Substitutions in a nanobody modelled against a bacterial zinc ribbon domain-containing protein

Target, a bacterial zinc ribbon domain-containing protein or one domain of it: MGMSYEAICNDCGAKFTANEGGGFVFHLLHCDRCGAERAISFKEIGEPHLRYIKGLGVPYSGMTAEHDRHIQETYPGDPMDRDEYEAAVEQLCGQCECGGAYRFNAPPRCPECRSANLRKDPAARRICYD

Starting nanobody: QVQLVESGGGLAQAGGSLRLSCAASGRTDDINLMAWFRQPPGKEREFVAAGLTWGPITYYADSVKGRFTISRDNAKNTVYLQMNSLKPEDTAVYYCAATVSLRYRAPESYAYWGQGTQVTVSS

Structure prediction before any mutation:
């Protein structure tokens, strides 16, 4: 489950909406240079995702638990560990237009100055997204 | 939007077979599951079978497991339900459904529905 929040850049003062974390059917990655967001669906990933779920040993999430257990019980392919899986997903995301790479561990960045030095706007609500 | 069109319903004898088809069209890229539900006379709509659109995973209600087989033709964006060893209690309107979700059993998670096709199984 992901979160959407209003961010304020500590370096330049810009206000913008930042998103962190994937949903129930996609991952969200950020460019490690400019912070551009890349949502990649489990459908786009394909069988690597099934292999990852099989190897996980627990549900991916509570909302997908019935589906995940079924994969773990019935999918015949070989499991994939987290590091192998994340590398495959990052490769599928391709290169950002700015020349950076999309990474699971990259933070959101200010769209004006590319700073990762952000704070959450205390006057705004956070929104959980699926 | 996604449009779903069922075909292949009709009258069968107990022990017989029918094959239902559901052709999908429109914006299908985000669809994760295609499924069959049925509504027996005087009863609520119930899950029958589902298939993942991007992997070899299928799901079945206990009442049809071993008798019904769901399959998919990716080139035609069509899902099939092969119904063998039919019983009078299989009599229902059968609906094709599609969802962007992975929650395969609950009808409320499905955003797209076909018009339904009647299956009647006589003893």
């Amino acid at each position: 489950m992901g979160m959407s929040y209003e961010a304020i850049c500590n370096d330049c003062g810009a206000k913008f909406t930042a998103n962190e974390g994937g949903g129930f059917v996609f991952h969200l990655l950020h460019c490690d240079r400019c912070g551009a967001e890349r949502a990649i669906s489990f459908k786009e990933i394909g069988e690597p995702h099934l292999r990852y779920i099989k190897g996980l040993g627990v549900p991916y999430s509570g909302m997908t638990a019935e589906h995940d257990r079924h994969i773990q019980e019935t999918y015949p392919g070989d499991p994939m560990d987290r590091d192998e899986y994340e590398a495959a997903v990052e490769q599928l995301c391709g290169q950002c237009e700015c020349g950076g790479a999309y990474r699971f561990n990259a933070p959101p960045r200010c769209p004006e100055c590319r700073s990762a030095n952000l704070r959450k706007d205390p006057a705004a609500r956070r929104i959980c997204y699926d | 939007q996604v449009q779903l069109v069922e075909s292949g319903g009709g009258l069968a004898q107990a022990g017989g077979s029918l094959r239902l088809s559901c052709a999908a069209s429109g914006r299908t890229d985000d669809i994760n599951l295609m499924a069959w539900f049925r509504q027996p006379p005087g009863k609520e709509r119930e899950f029958v079978a589902a298939g993942l659109t991007w992997g070899p995973i299928t799901y079945y209600a206990d009442s049809v497991k071993g008798r019904f087989t769901i399959s998919r033709d990716n080139a035609k964006n069509t899902v099939y339900l092969q119904m063998n060893s039919l019983k009078p209690e299989d009599t229902a309107v059968y609906y094709c459904a599609a969802t962007v979700s992975l929650r395969y059993r609950a009808p409320e998670s499905y955003a797209y529905w076909g018009q339904g096709t009647q299956v009647t199984v006589s003893s």

The site on the target comprises helical residues F42, K43, E47, L50, E66, H67, H70 and I71 and loop residues F24, V25, G46, M63 and Y75. Both chains are numbered sequentially, without an antibody numbering scheme.

In the starting nanobody, CDR1 residues T28, D29 and I31 make backbone hydrogen bonds to target K43. In CDR2, W54 lies against target F42, K43, G46, H49 and L50, while T58 and Y59 hydrogen-bond to target H70 and H67, respectively. In CDR3, L102 rests on target V25 and H67, and target E66 forms a hydrogen bond with Y104 and a salt bridge with R105.

All structures and outcomes here are computational predictions, untested by experiment. Each variant carries substitutions in the nanobody and is compared with the baseline, the best design up to that point.

(1) T58→P scores far above the starting design and becomes the baseline. The backbone hydrogen bond from this CDR2 position to target H70 persists. Nanobody I57 gains packing against target I71 and nanobody R105 against target E66, while nanobody P56 leaves target Y75. Proline adds no contact itself, so it may help by holding the backbone in a suitable shape.

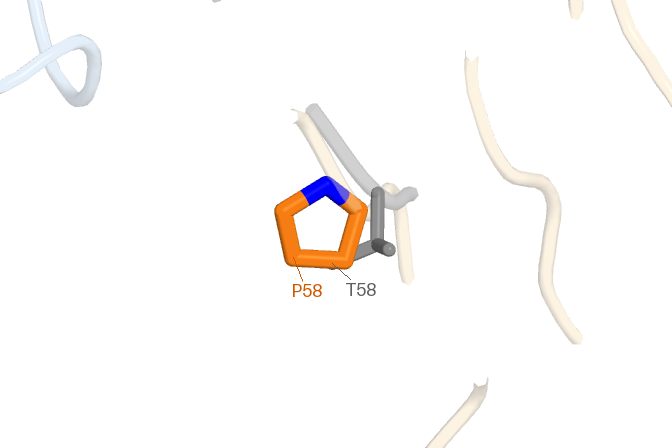
T58→P, with the old side chain in gray and the new one in orange; target residues, blue in the close-ups, are too distant to appear here. Each close-up shows one of several predicted models, with close polar atoms joined by dashes; only those that persist from model to model count as bonds in the text.

(2) I57→V with R103→H is predicted to impair binding severely, and the nanobody cannot be placed reliably. In the baseline, I57 contacts target L50, I71 and Y75, whereas R103 only grazes target M63. Reduced hydrophobic bulk in CDR2 or lost charge in CDR3 could contribute, but the effects are not separated.

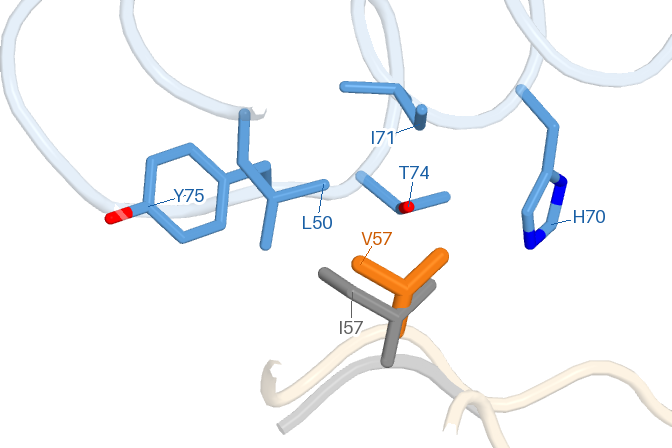
I57→V with target L50, H70, I71, T74 and Y75.

(3) The combination of P56→Y, V100→M and Y104→K scores far below the baseline and yields no dependable binding geometry. Beforehand, P56 meets target E47, V100 brushes target V25, and Y104 lies against target E66. Lysine might seem a good partner for that glutamate, but any attraction fails to rescue this combination.

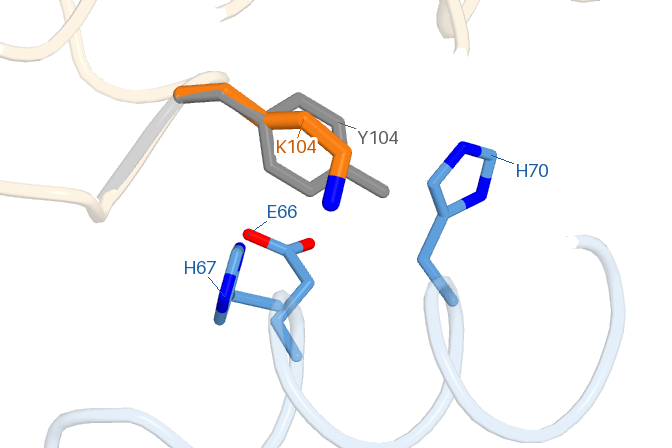
Y104→K, superimposed on the baseline pose, with target E66, H67 and H70.

(4) With L102→Y, the modelled interaction gets weaker. Tyrosine keeps this CDR3 position's contacts with target V25 and H67 and also reaches target F42. The contacts do not explain the decline, and they show that touching more of the target need not help.

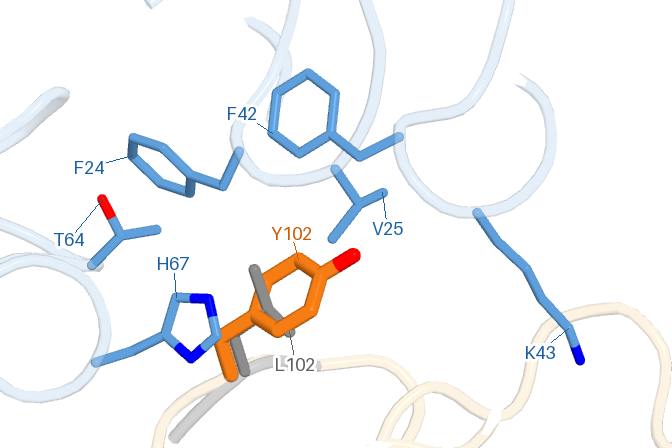
L102→Y among target F24, V25, F42, K43, T64 and H67.

(5) A variant carrying W54→Y, P58→A and Y104→H underperforms in silico. The smaller ring at 54 loses target H49, although A58 still bonds to target H70 and H104 still meets target E66. Nanobody P56 regains target Y75, but I57 and R105 lose their packing against target L50 and E66, respectively. Smaller aromatic surfaces and a looser backbone are both plausible causes.

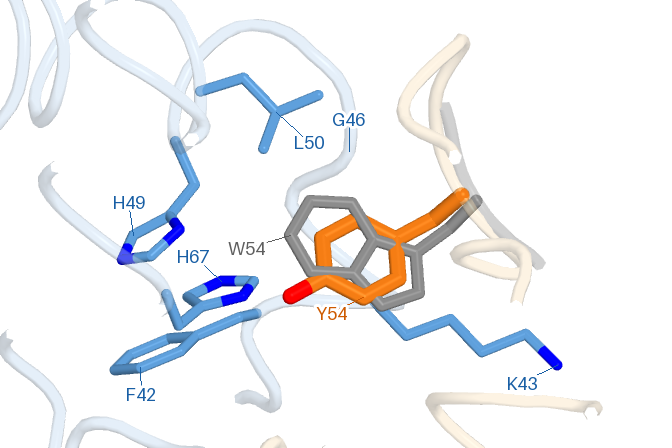
W54→Y with target F42, K43, G46, H49, L50 and H67.

(6) Together, D29→L, N32→Y and L52→W are predicted to destabilize the complex greatly, leaving its arrangement uncertain. In the baseline, D29 has a backbone hydrogen bond to target K43, N32 lightly touches target V25 and K43, and L52 contacts target L50. The larger rings may crowd the interface, or removing an acid near the lysine may be costly.

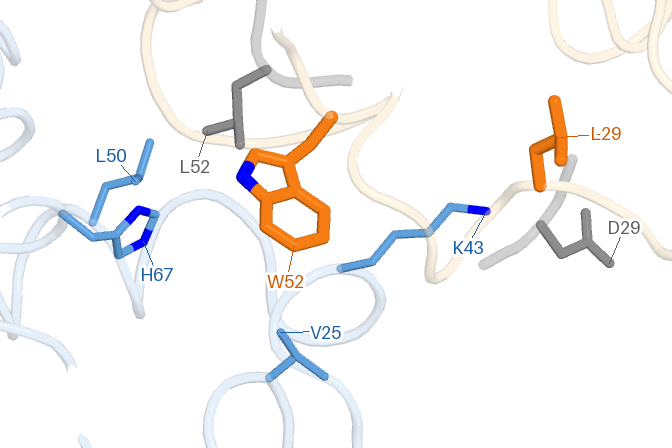
L52→W and D29→L with target V25, K43, L50 and H67.

(7) G55→F with Y104→W is predicted to improve binding, and both enter the baseline. Glycine scarcely reaches target L50, whereas phenylalanine covers target E47, L50 and Y75. W104 keeps target E66 and adds H67, which nanobody L52 now also contacts. Nanobody T28 loses its bond to target K43, W54 its contact with target H49, and I57 its contact with target L50. The added aromatic packing probably outweighs these losses, though neither substitution can be credited alone.

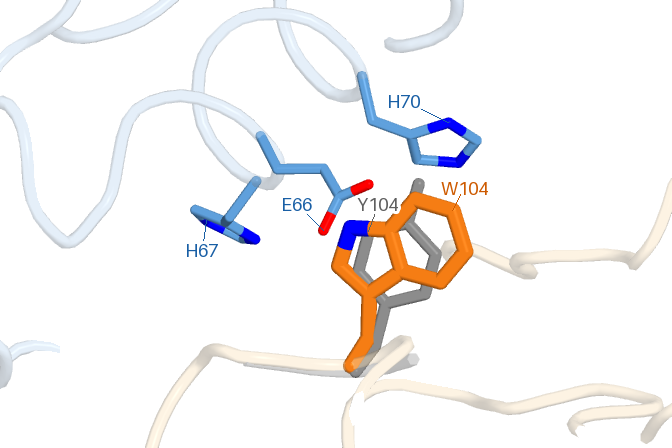
Y104→W beside target E66, H67 and H70.

(8) A111→D scores about level with the baseline and is not retained. Neither residue has a persistent target contact, which probably explains why this CDR3 position tolerates a charge.

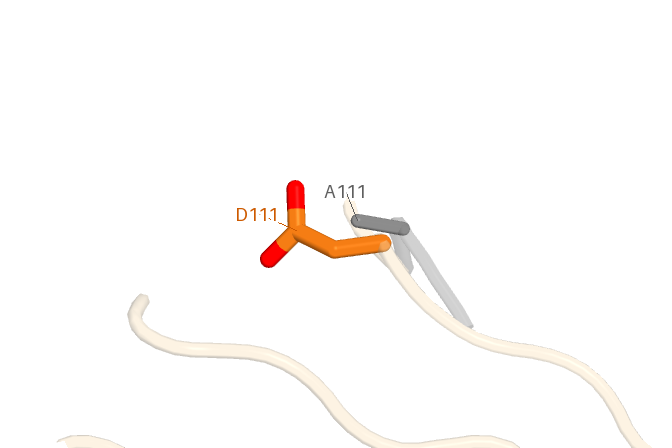
A111→D, with no target residue near enough to draw.

(9) The modelled interaction becomes much weaker with I57→V, Y59→G and L102→K, and no reliable placement emerges. I57 had contacted target I71 and Y75. Glycine removes a side chain from a position that hydrogen-bonds to target H67 and rests on H70, while lysine brings charge to one now surrounded by target V25, F42 and H67. Either of these two changes could be damaging.

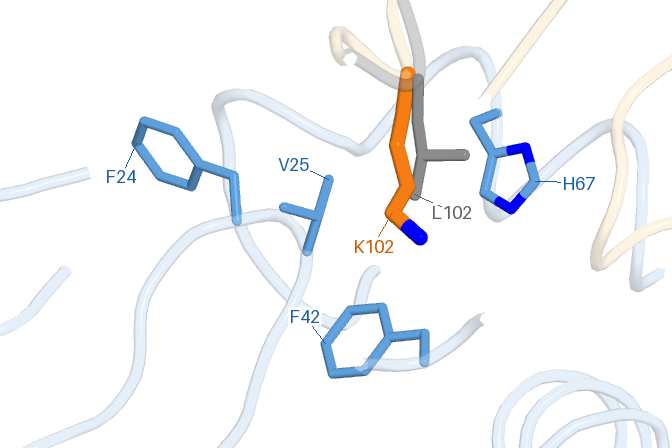
L102→K, overlaid on the baseline pose, with target F24, V25, F42 and H67.

(10) I31→V with L102→Y leaves predicted binding essentially unchanged, so the baseline stands. Position 31 loses its backbone hydrogen bond to target K43 and keeps only a marginal contact. Tyrosine meets the same target residues as leucine does in this background: V25, F42 and H67. The substitutions may each be neutral or may offset one another.

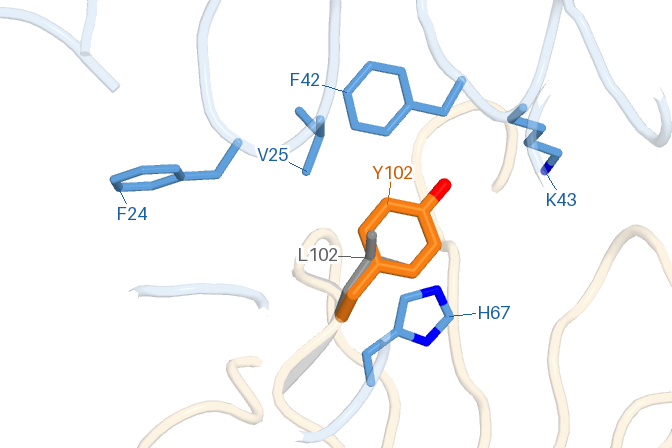
L102→Y with target F24, V25, F42, K43 and H67.

(11) V100→T performs much like the baseline in silico and is not carried forward. The two side chains are similar in size and both only skim target V25, so the added hydroxyl presumably disturbs little.

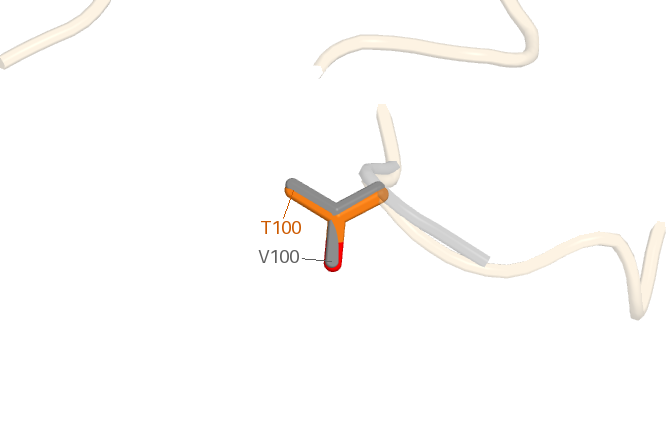
V100→T, with no target residue within drawing distance.

(12) The set I57→V, L102→Y and S109→A outperforms the baseline in silico, and all three are adopted. V57 keeps target I71 but loses Y75, Y102 retains target V25, F42 and H67, and position 109 has no lasting target contact before or after. These contacts do not account for the gain. Since L102→Y alone is unfavorable in variant 4, its effect may depend on the surrounding sequence.

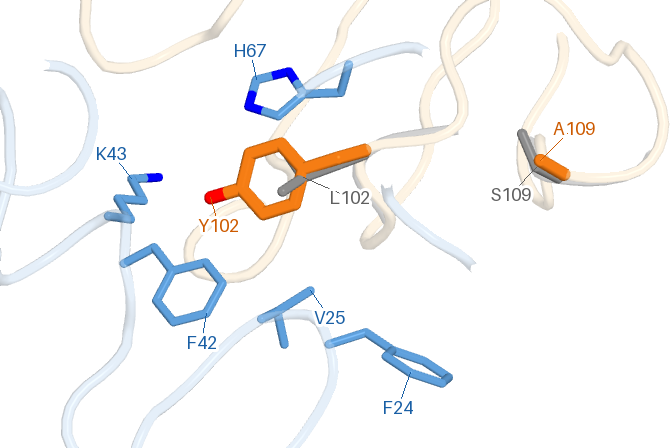
L102→Y and S109→A with target F24, V25, F42, K43 and H67.

(13) R105→L is predicted to destabilize the complex sharply, with no trustworthy bound structure. Arginine both lies against target E66 and forms a salt bridge with it. Leucine cannot pair with that charge, and this single substitution suggests that the pairing is a major anchor for CDR3.

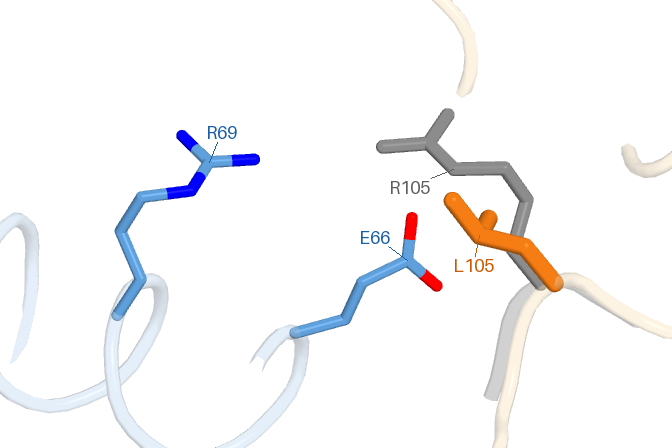
R105→L, placed on the baseline pose, with target E66 and R69.

(14) Combining V57→I, P58→G and R105→I gives a variant that scores far below the baseline and has no well-defined position on the target. The replaced residues contact target I71, H70 and E66, respectively. Given variant 13, losing the salt bridge could suffice, although glycine may also loosen CDR2.

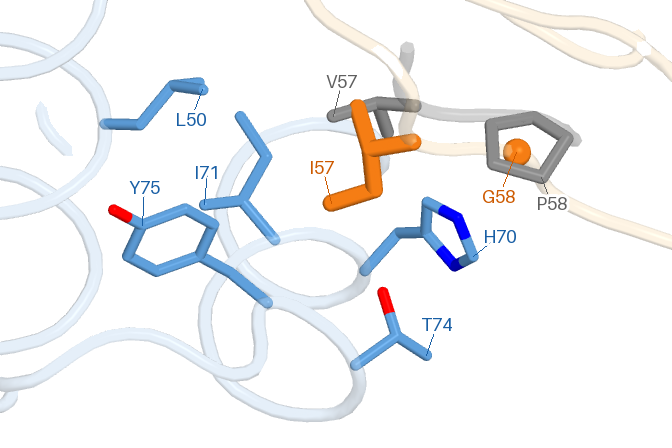
V57→I and P58→G with target L50, H70, I71, T74 and Y75.

(15) Y102→K is predicted to impair binding greatly, and the binding mode becomes uncertain. Tyrosine sits against target V25, F42 and H67. This largely nonpolar patch probably offers little compensation for burying a charge, consistent with variant 9.

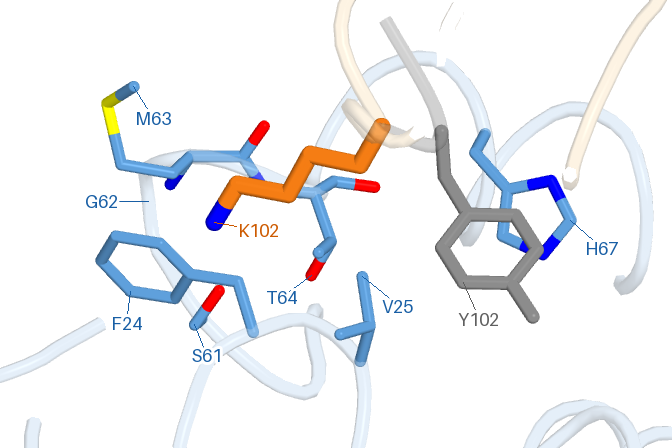
Y102→K, superimposed on the baseline pose, with target residues including F24, V25, M63, T64 and H67.

(16) With I31→F, V57→A and Y102→I, the modelled interaction gets far weaker. F31 gains a backbone hydrogen bond to target K43, which nanobody T53 now also bonds to. A57 trades packing against target I71 for a backbone bond to H70. I102 keeps target H67 but shifts from V25 and F42 to F24 and T64. The new hydrogen bonds apparently do not make up for the altered hydrophobic packing, though no single cause is isolated.

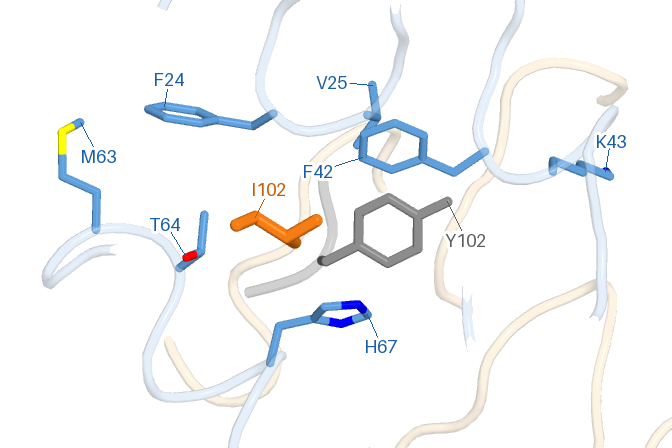
Y102→I with target F24, V25, F42, K43, M63, T64 and H67.

The best design overall is variant 12, which scores far above the starting nanobody and has a confidently predicted interface. It carries G55→F, I57→V, T58→P, L102→Y, Y104→W and S109→A.

Final nanobody: QVQLVESGGGLAQAGGSLRLSCAASGRTDDINLMAWFRQPPGKEREFVAAGLTWFPVPYYADSVKGRFTISRDNAKNTVYLQMNSLKPEDTAVYYCAATVSYRWRAPEAYAYWGQGTQVTVSS

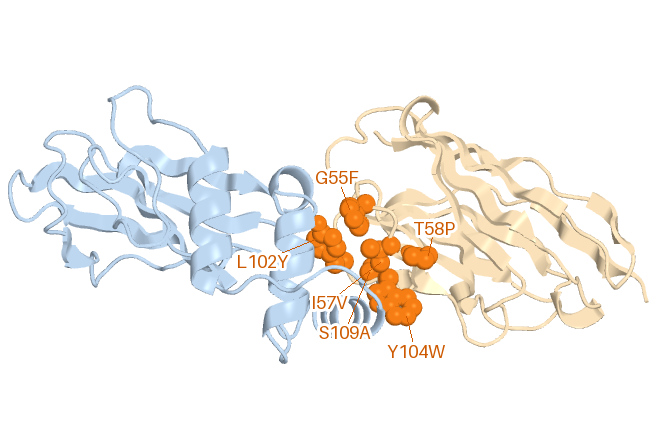
The whole final complex, with the target in pale blue, the nanobody in pale orange and side chains that differ from the start as orange spheres.

The predictions favor a binder that combines broad aromatic packing with a salt bridge to target E66. In CDR2, this means large rings at 54 and 55 over the target surface around G46, E47, L50 and Y75, and a branched aliphatic residue at 57 against target I71. Proline is favored at 58, where the backbone bonds to target H70, and the neighboring Y59 supplies a hydrogen bond to target H67. In CDR3, the favored residues are tyrosine or leucine at 102, depending on context, against target V25, F42 and H67, tryptophan at 104 over target E66 and H67, and arginine at 105 for the salt bridge. CDR1 contributes a backbone bond from D29 to target K43, while the peripheral positions 100 and 111 tolerate threonine and aspartate, respectively.

The clearest predicted liabilities are lysine at 102 and loss of arginine at 105. Smaller residues at 54 or 59, a more flexible residue at 58, lysine at 104 and added bulk at 32 or 52 also appear unfavorable, but that evidence comes only from combined substitutions.